# Side-chain swaps in a minibinder against a HEPN domain-containing protein

A protein surface that mixes charged, polar and hydrophobic groups sets a binder a difficult problem: it must cover the nonpolar patches without burying charges that have no partner. The largely helical site studied here, on a HEPN domain-containing protein from a Candidatus Woesearchaeota archaeon, was such a surface. All structures and outcomes below came from computational prediction and may differ from real binding.

Target sequence: MNEAVNEYLMKAKQEMKRVDHIYWVSLKYTRTVDVIRNAIERMLNVLFFAVDCFLAYAMKQGKIENIPATPIQKAELAKRILSEADKSELADGIDFYLFLRKLLKAPFSREDEYRKTVRMIVDLEGKYVSVDLEELANYYAKVKAFLSAIEDIVKCEEVL

Starting binder, 83 residues: SQRAFLEEAYRRLQAIQAAQKRDPNASENAKRVTKVALVTIEGWKKGKYTPLDALLGLEDDLKLAAGEDPDLARLYREVRRQL

Structure prediction before any mutation:
Amino acid sequence: MNEAVNEYLMKAKQEMKRVDHIYWVSLKYTRTVDVIRNAIERMLNVLFFAVDCFLAYAMKQGKIENIPATPIQKAELAKRILSEADKSELADGIDFYLFLRKLLKAPFSREDEYRKTVRMIVDLEGKYVSVDLEELANYYAKVKAFLSAIEDIVKCEEVL
Amino acid sequence: SQRAFLEEAYRRLQAIQAAQKRDPNASENAKRVTKVALVTIEGWKKGKYTPLDALLGLEDDLKLAAGEDPDLARLYREVRRQL
Repeated sequence: MNEAVNEYLMKAKQEMKRVDHIYWVSLKYTRTVDVIRNAIERMLNVLFFAVDCFLAYAMKQGKIENIPATPIQKAELAKRILSEADKSELADGIDFYLFLRKLLKAPFSREDEYRKTVRMIVDLEGKYVSVDLEELANYYAKVKAFLSAIEDIVKCEEVL
Repeated sequence: SQRAFLEEAYRRLQAIQAAQKRDPNASENAKRVTKVALVTIEGWKKGKYTPLDALLGLEDDLKLAAGEDPDLARLYREVRRQL
């Protein structure tokens, strides 16, 4: 495996360990919106490094000559490459990454902290998104699946 | 060393927990975060975490209550110094 590809993969996996700790340990004892937000922040880091891993791999395969500077530009490039390789489910994972970035920046309120019904209510440009434990579980599953799929691509040396 | 720091942090967290139990004004969030931090270090003691994994977990745990308990805030800053 290419040195840069492996470095980004290992960084993504380290962040996934932090997601796992928050999700399986912290949330069990402290059901607050702050814990939900910390979990999402670590999920974003997983996806950030997974995108860098994928772009380094795409460069090694000669699909791109340069990697853009900003996270949004990187995400858009990764989505284009994934779409062109008929990996539409992974390309949708990029839209999910961009959604999580917007979610953390948006105004929010807190409901039912310290209860199983804890939720973060986010105002996404006038449309409200409710992040409860079920929704957080959906996010966790998506992040884990995306990282696993990127790892499979780079370890199996899939042609893009 | 990271191992020596974790041993001391565990002892300090036990003392913080005891003080919180005696304090009727102690933050509920701070009490829960102290419990989580103890569980994190116990994971290292049982071989489930490397020292680095435990320190990163502590950083994530203690951040949540640093504004609510001065002893947790101090420990949080010391954890960040280890990283």

In the starting model, binder helix 2 lay against the target's Y29, while helix 3 ran across the target's basic K17, R18 and R42 and acidic D34 and E41. Both helices reached the target's H21. Each mutant was built on the best design so far, the incumbent, and compared with it.

## L64Y

Between L64Y and the incumbent, the predicted binding advantage lay heavily with the incumbent. On binder helix 3, leucine had packed against the target's D34 and V35. Tyrosine kept D34 but exchanged V35 for N38, and the binder's K63 came near the like charge of target R42. The ring was probably too bulky to sit where leucine had.

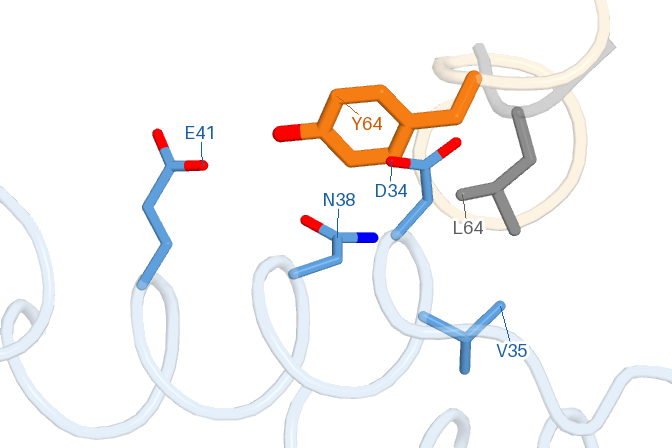
L64Y beside target D34, V35, N38 and E41, with the old side chain in gray, the new in orange and target residues in blue. Each close-up shows one of several predicted models, with close polar atoms joined by dashes; some don't hold up in repeat predictions, and the text doesn't count them.

## R32I

R32I rendered the binder less sticky toward the target in the model. The helix 2 arginine had hydrogen-bonded to the backbone of target Y29 and rested against Y29 and Y114. Isoleucine, shorter and nonpolar, retained only the Y29 packing, although these losses alone did not establish the cause of the decline.

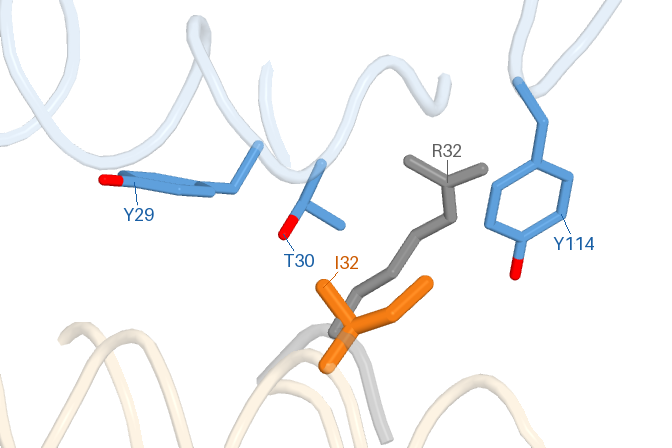
R32I near target Y29, T30 and Y114.

## V36T

The predicted effect of V36T on binding was unfavorable. Valine, on helix 2, had nestled against target S26 and Y29. Threonine kept S26 and formed a hydrogen bond to target T30, but left Y29. Since the two side chains are similar in shape, the result suggested that nonpolar contact with the ring was worth more than the new bond.

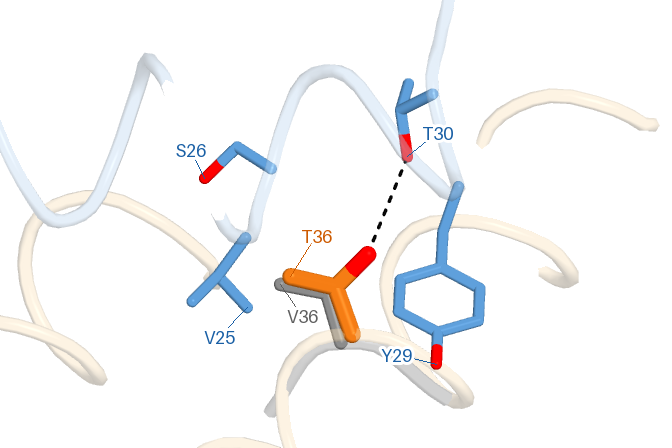
V36T among target V25, S26, Y29 and T30.

## L52Q

Placed in the incumbent, L52Q shifted predicted binding favorably and was carried forward. Neither leucine nor glutamine at this helix 3 position made lasting contact with the target. Elsewhere, binder E28 settled against target Y114, while binder Y49 stopped packing on target H21. Any benefit was presumably indirect, and the contacts did not explain it.

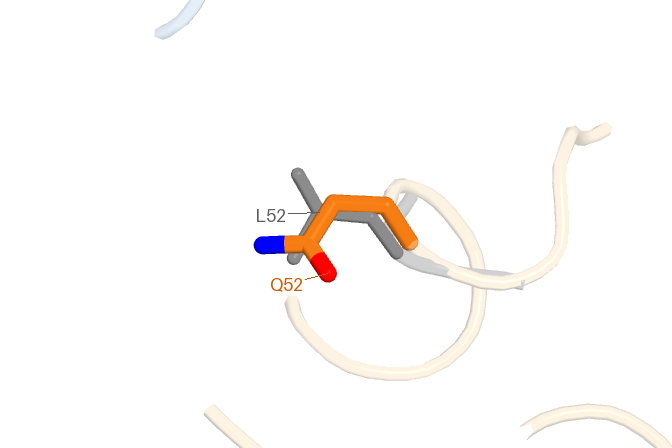
L52Q, with no target residue close enough to be drawn.

## D53F

Against D53F, the incumbent held a large advantage in predicted binding. Aspartate, on helix 3, had made a hydrogen bond to target Q14 and a salt bridge to K17. Phenylalanine replaced these with packing on target K17, R18 and H21, and binder E28 lost touch with Y114. The added nonpolar contact apparently could not repay the loss of a well-paired charge.

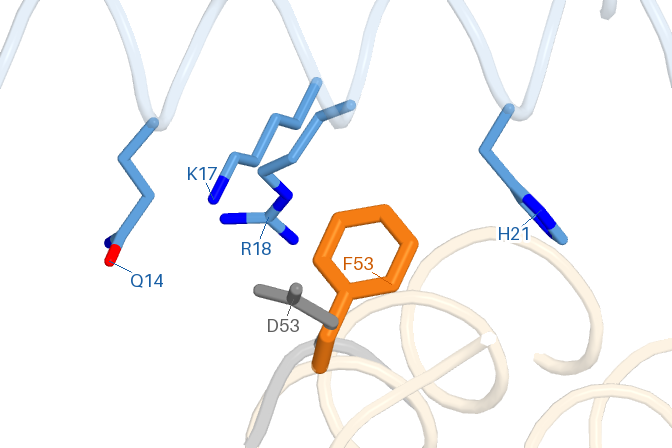
D53F beside target Q14, K17, R18 and H21.

## L56I

L56I left the modelled binder far less sticky. Leucine, on helix 3, had spanned target Q14 and R18, whereas isoleucine reached only R18. Binder D60 also lost its packing on target I22, and binder L64 its packing on V35. Isoleucine branches closer to the backbone than leucine, and that difference may have unsettled the helix well beyond the swap.

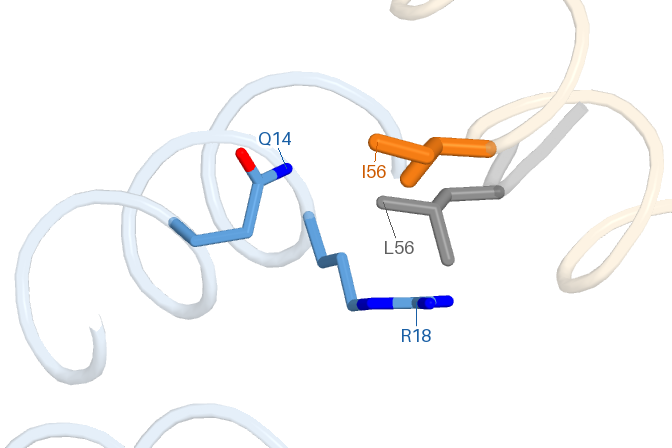
L56I next to target Q14 and R18.

## K63E

For predicted binding, K63E was strongly unfavorable. The helix 3 lysine had formed a salt bridge with target E41, but glutamate found no stable partner. The contacts of binder E28 with Y114 and binder D60 with I22 also disappeared. Reversing the charge had probably turned an attraction to E41 into a repulsion.

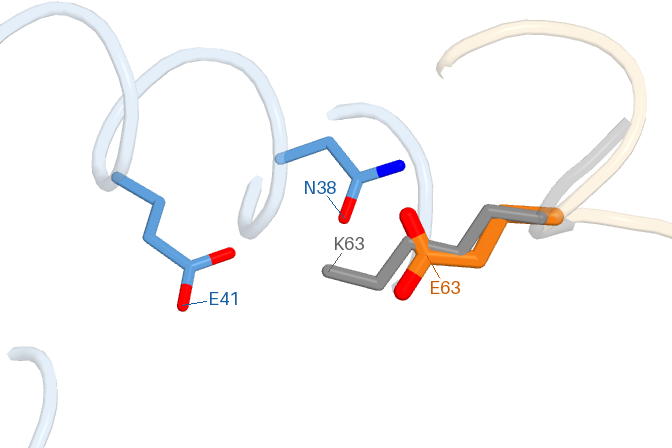
K63E near target N38 and E41.

## D61Y

D61Y shifted computed binding sharply for the worse. From helix 3, aspartate had hydrogen-bonded to target H21 and S26, while tyrosine merely leaned on S26. Binder D60 gained a backbone hydrogen bond with target N38 but lost I22, and binder L64 lost V35. A bulky ring seemed a poor substitute for a carboxylate able to accept bonds from both neighbors.

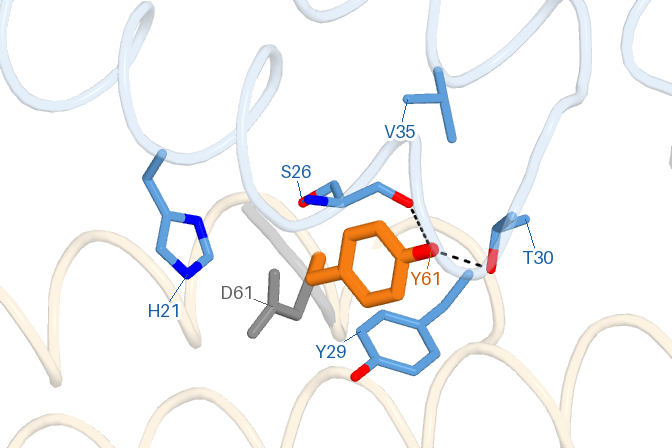
D61Y among target H21, S26, Y29, T30 and V35.

## G57F

Compared with the incumbent, G57F had the predicted advantage and took its place. Glycine, on helix 3, had only grazed target H21, whereas phenylalanine packed against K17, R18 and H21. Binder L64 also reached target N38, though binder Y49 lost its hydrogen bond to H21.

The ring probably filled an empty space, since the hydrocarbon stems of lysine and arginine can support an aromatic face. D53F had touched the same target residues, but only by sacrificing a salt bridge and a hydrogen bond. Glycine had no such interactions to give up.

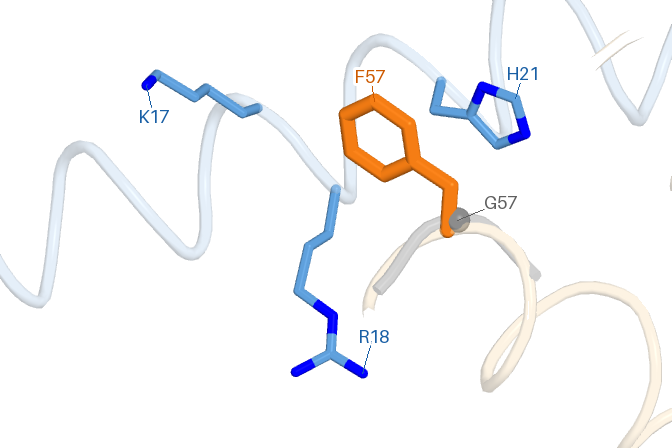
G57F against target K17, R18 and H21.

## A19R

With A19R, the binder was predicted to be about as sticky as before, and the swap was not retained. Neither alanine nor arginine at this helix 1 position engaged the target consistently, so the added charge apparently had nothing to act on.

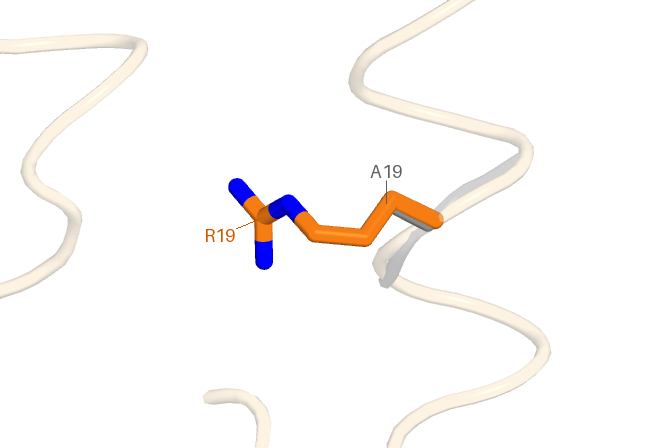
A19R, with no target residue near enough to be shown.

## K35Q

K35Q had no appreciable effect on predicted binding, so lysine stayed. Both side chains packed against target Y29 from helix 2. The contact therefore seemed to depend on the stem of the side chain more than on its positive charge.

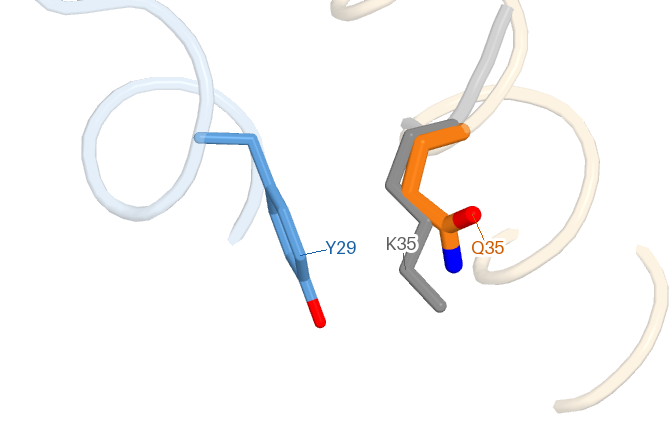
K35Q beside target Y29.

## R32G

Introducing R32G left predicted binding about where it was, and the incumbent stood. Arginine had bonded to the backbone of target Y29 and, in this incumbent, packed on T30 and Y114. Glycine only brushed Y29 and T30, but binder N29 now met target Y114 and binder V39 met target V25.

Arginine's contacts thus appeared dispensable when neighbors could compensate. The earlier penalty for R32I may have reflected the awkward fit of a branched side chain, although that mutant was built on a different incumbent.

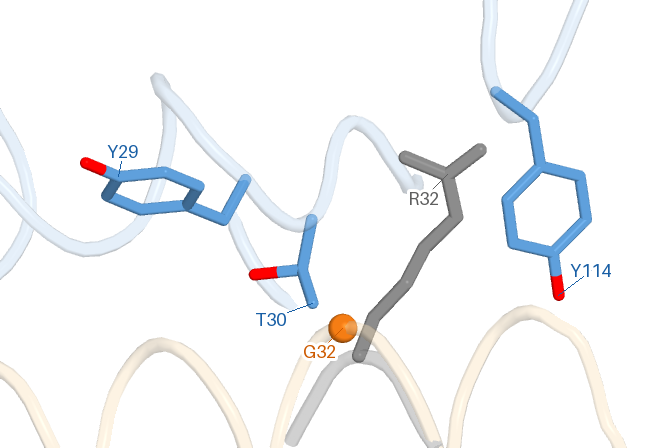
R32G near target Y29, T30 and Y114.

## D61E and L64I

Together, D61E and L64I had the advantage in predicted binding, and this mutant became the incumbent. Both helix 3 positions kept their target partners: glutamate hydrogen-bonded to H21 and S26, and isoleucine packed on D34, V35 and N38. Elsewhere, binder V36 gained target V25, and binder Y49 recovered both its hydrogen bond and its packing with H21.

Preserving the chemistry while adjusting length and branching may have seated the helices better. Neither swap was tested alone, so the gain could not be assigned to either.

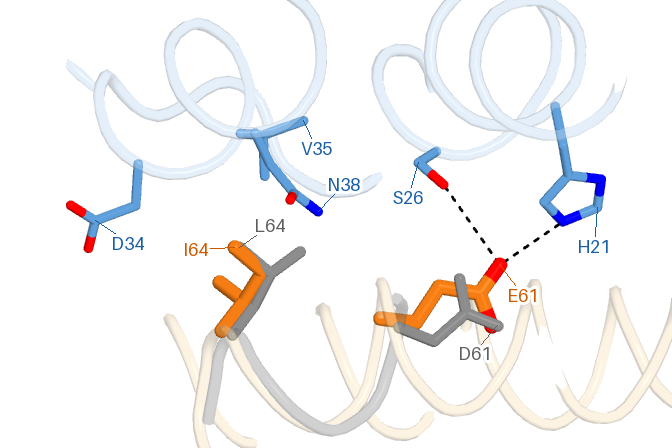
D61E and L64I with target H21, S26, D34, V35 and N38.

## V39I

V39I made the modelled binder neither more nor less sticky to any clear degree, and was set aside. Like valine, isoleucine packed on target Y29 from helix 2. Binder R32 lost its packing on Y29, V36 its contact with target V25, and Y49 its hydrogen bond to H21, all at little apparent cost.

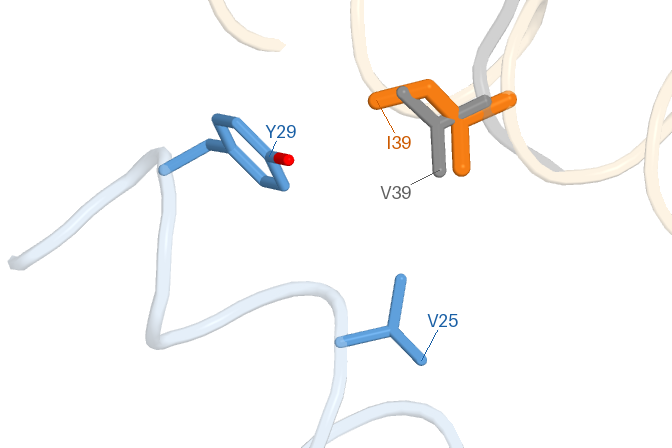
V39I beside target V25 and Y29.

## E28Y

The predicted effect of E28Y was essentially neutral, and glutamate was kept. Either residue lay against target Y114 from helix 2, but with tyrosine present, binder R32 no longer did. The new ring may simply have traded one contact for another.

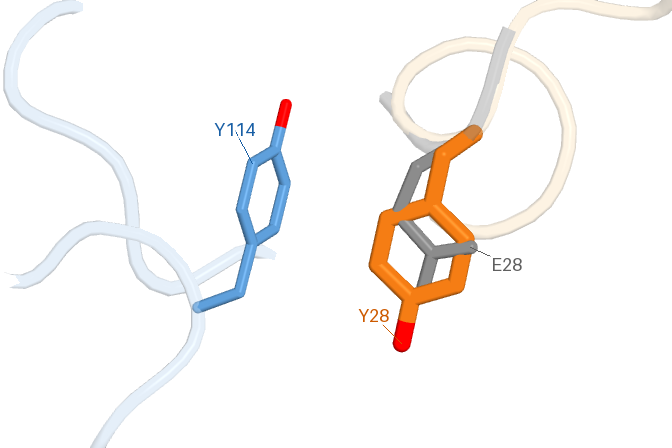
E28Y next to target Y114.

## F57E

In the incumbent, F57E caused a large unfavorable shift in predicted binding. Of the ring's partners, target K17, R18 and H21, glutamate kept only H21, and it formed no salt bridge with the basic pair. Binder L56 gained a backbone hydrogen bond with R18, but binder D60 lost I22 and E61 lost its bond to S26. Despite the nearby positive charge, this space seemed to call for a broad nonpolar surface.

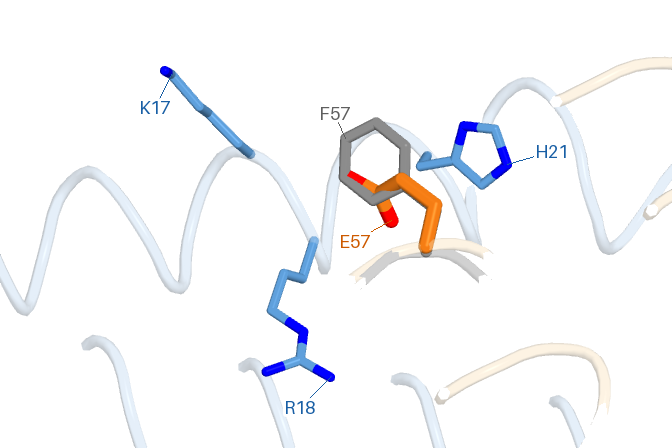
F57E beside target K17, R18 and H21.

## F57L

Set against F57L, the incumbent was predicted to bind far better. Leucine packed on target R18 and H21 but fell short of K17. Binder E61 gained packing on H21, while binder Y49 lost its hold on that residue and V36 lost target V25. Hydrophobicity alone was apparently insufficient: the glycine, glutamate and leucine results all pointed to the reach and flat face of the ring.

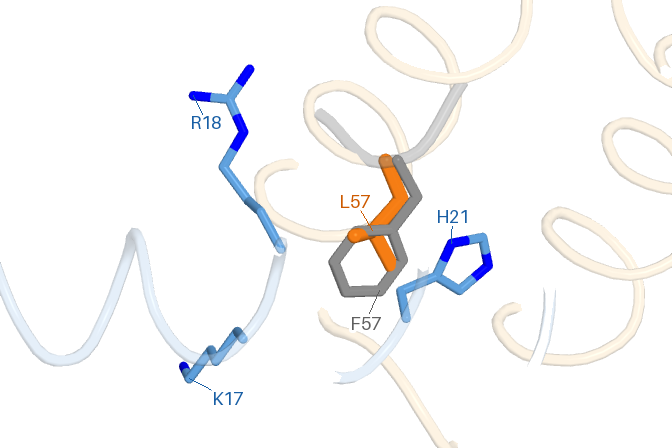
F57L against target K17, R18 and H21.

## The resulting design and the preferences of the site

The best design overall carried L52Q, G57F, D61E and L64I. It was predicted to bind far better than the starting binder, and its interface was modelled with confidence.

Final binder: SQRAFLEEAYRRLQAIQAAQKRDPNASENAKRVTKVALVTIEGWKKGKYTPQDALLFLEDELKIAAGEDPDLARLYREVRRQL

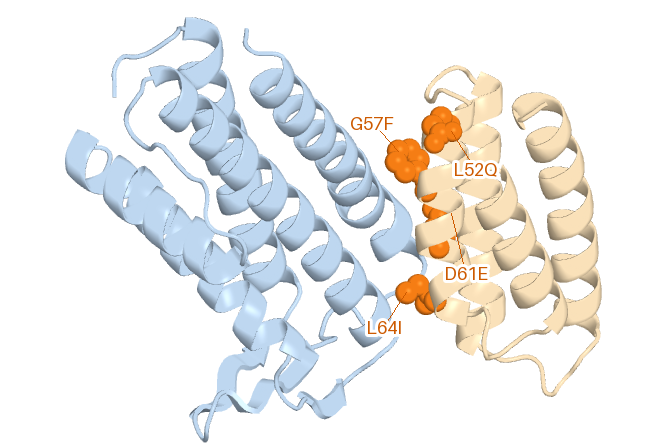
The whole final complex, with the target in pale blue, the binder in pale orange and the side chains that differ from the start as orange spheres.

The predictions favored a binder whose helix 3 combined paired charges with closely fitted nonpolar groups. They preferred phenylalanine at binder position 57, against target K17, R18 and H21, and leucine at 56, against Q14 and R18. Around these they favored aspartate at 53 for target Q14 and K17, a carboxylate at 61 for H21 and S26, and lysine at 63 for E41. Position 64 suited an aliphatic residue against target D34 and V35. Binder E59 and D60 paired with target R18, D60 also with R42, and binder T40 and Y49 bonded to H21, but none of these was varied.

On helix 2, the predictions favored nonpolar valine at 36, against target Y29, while positions 28, 35 and 39 tolerated the alternatives tried and 32 tolerated glycine. Away from the interface, glutamine was preferred to leucine at 52 for reasons that remained unclear. The changes to avoid, by the same predictions, were aromatic rings at 53, 61 or 64, a negative charge at 63, isoleucine at 32 or 56, a hydroxyl at 36, and a smaller or charged replacement for the ring at 57.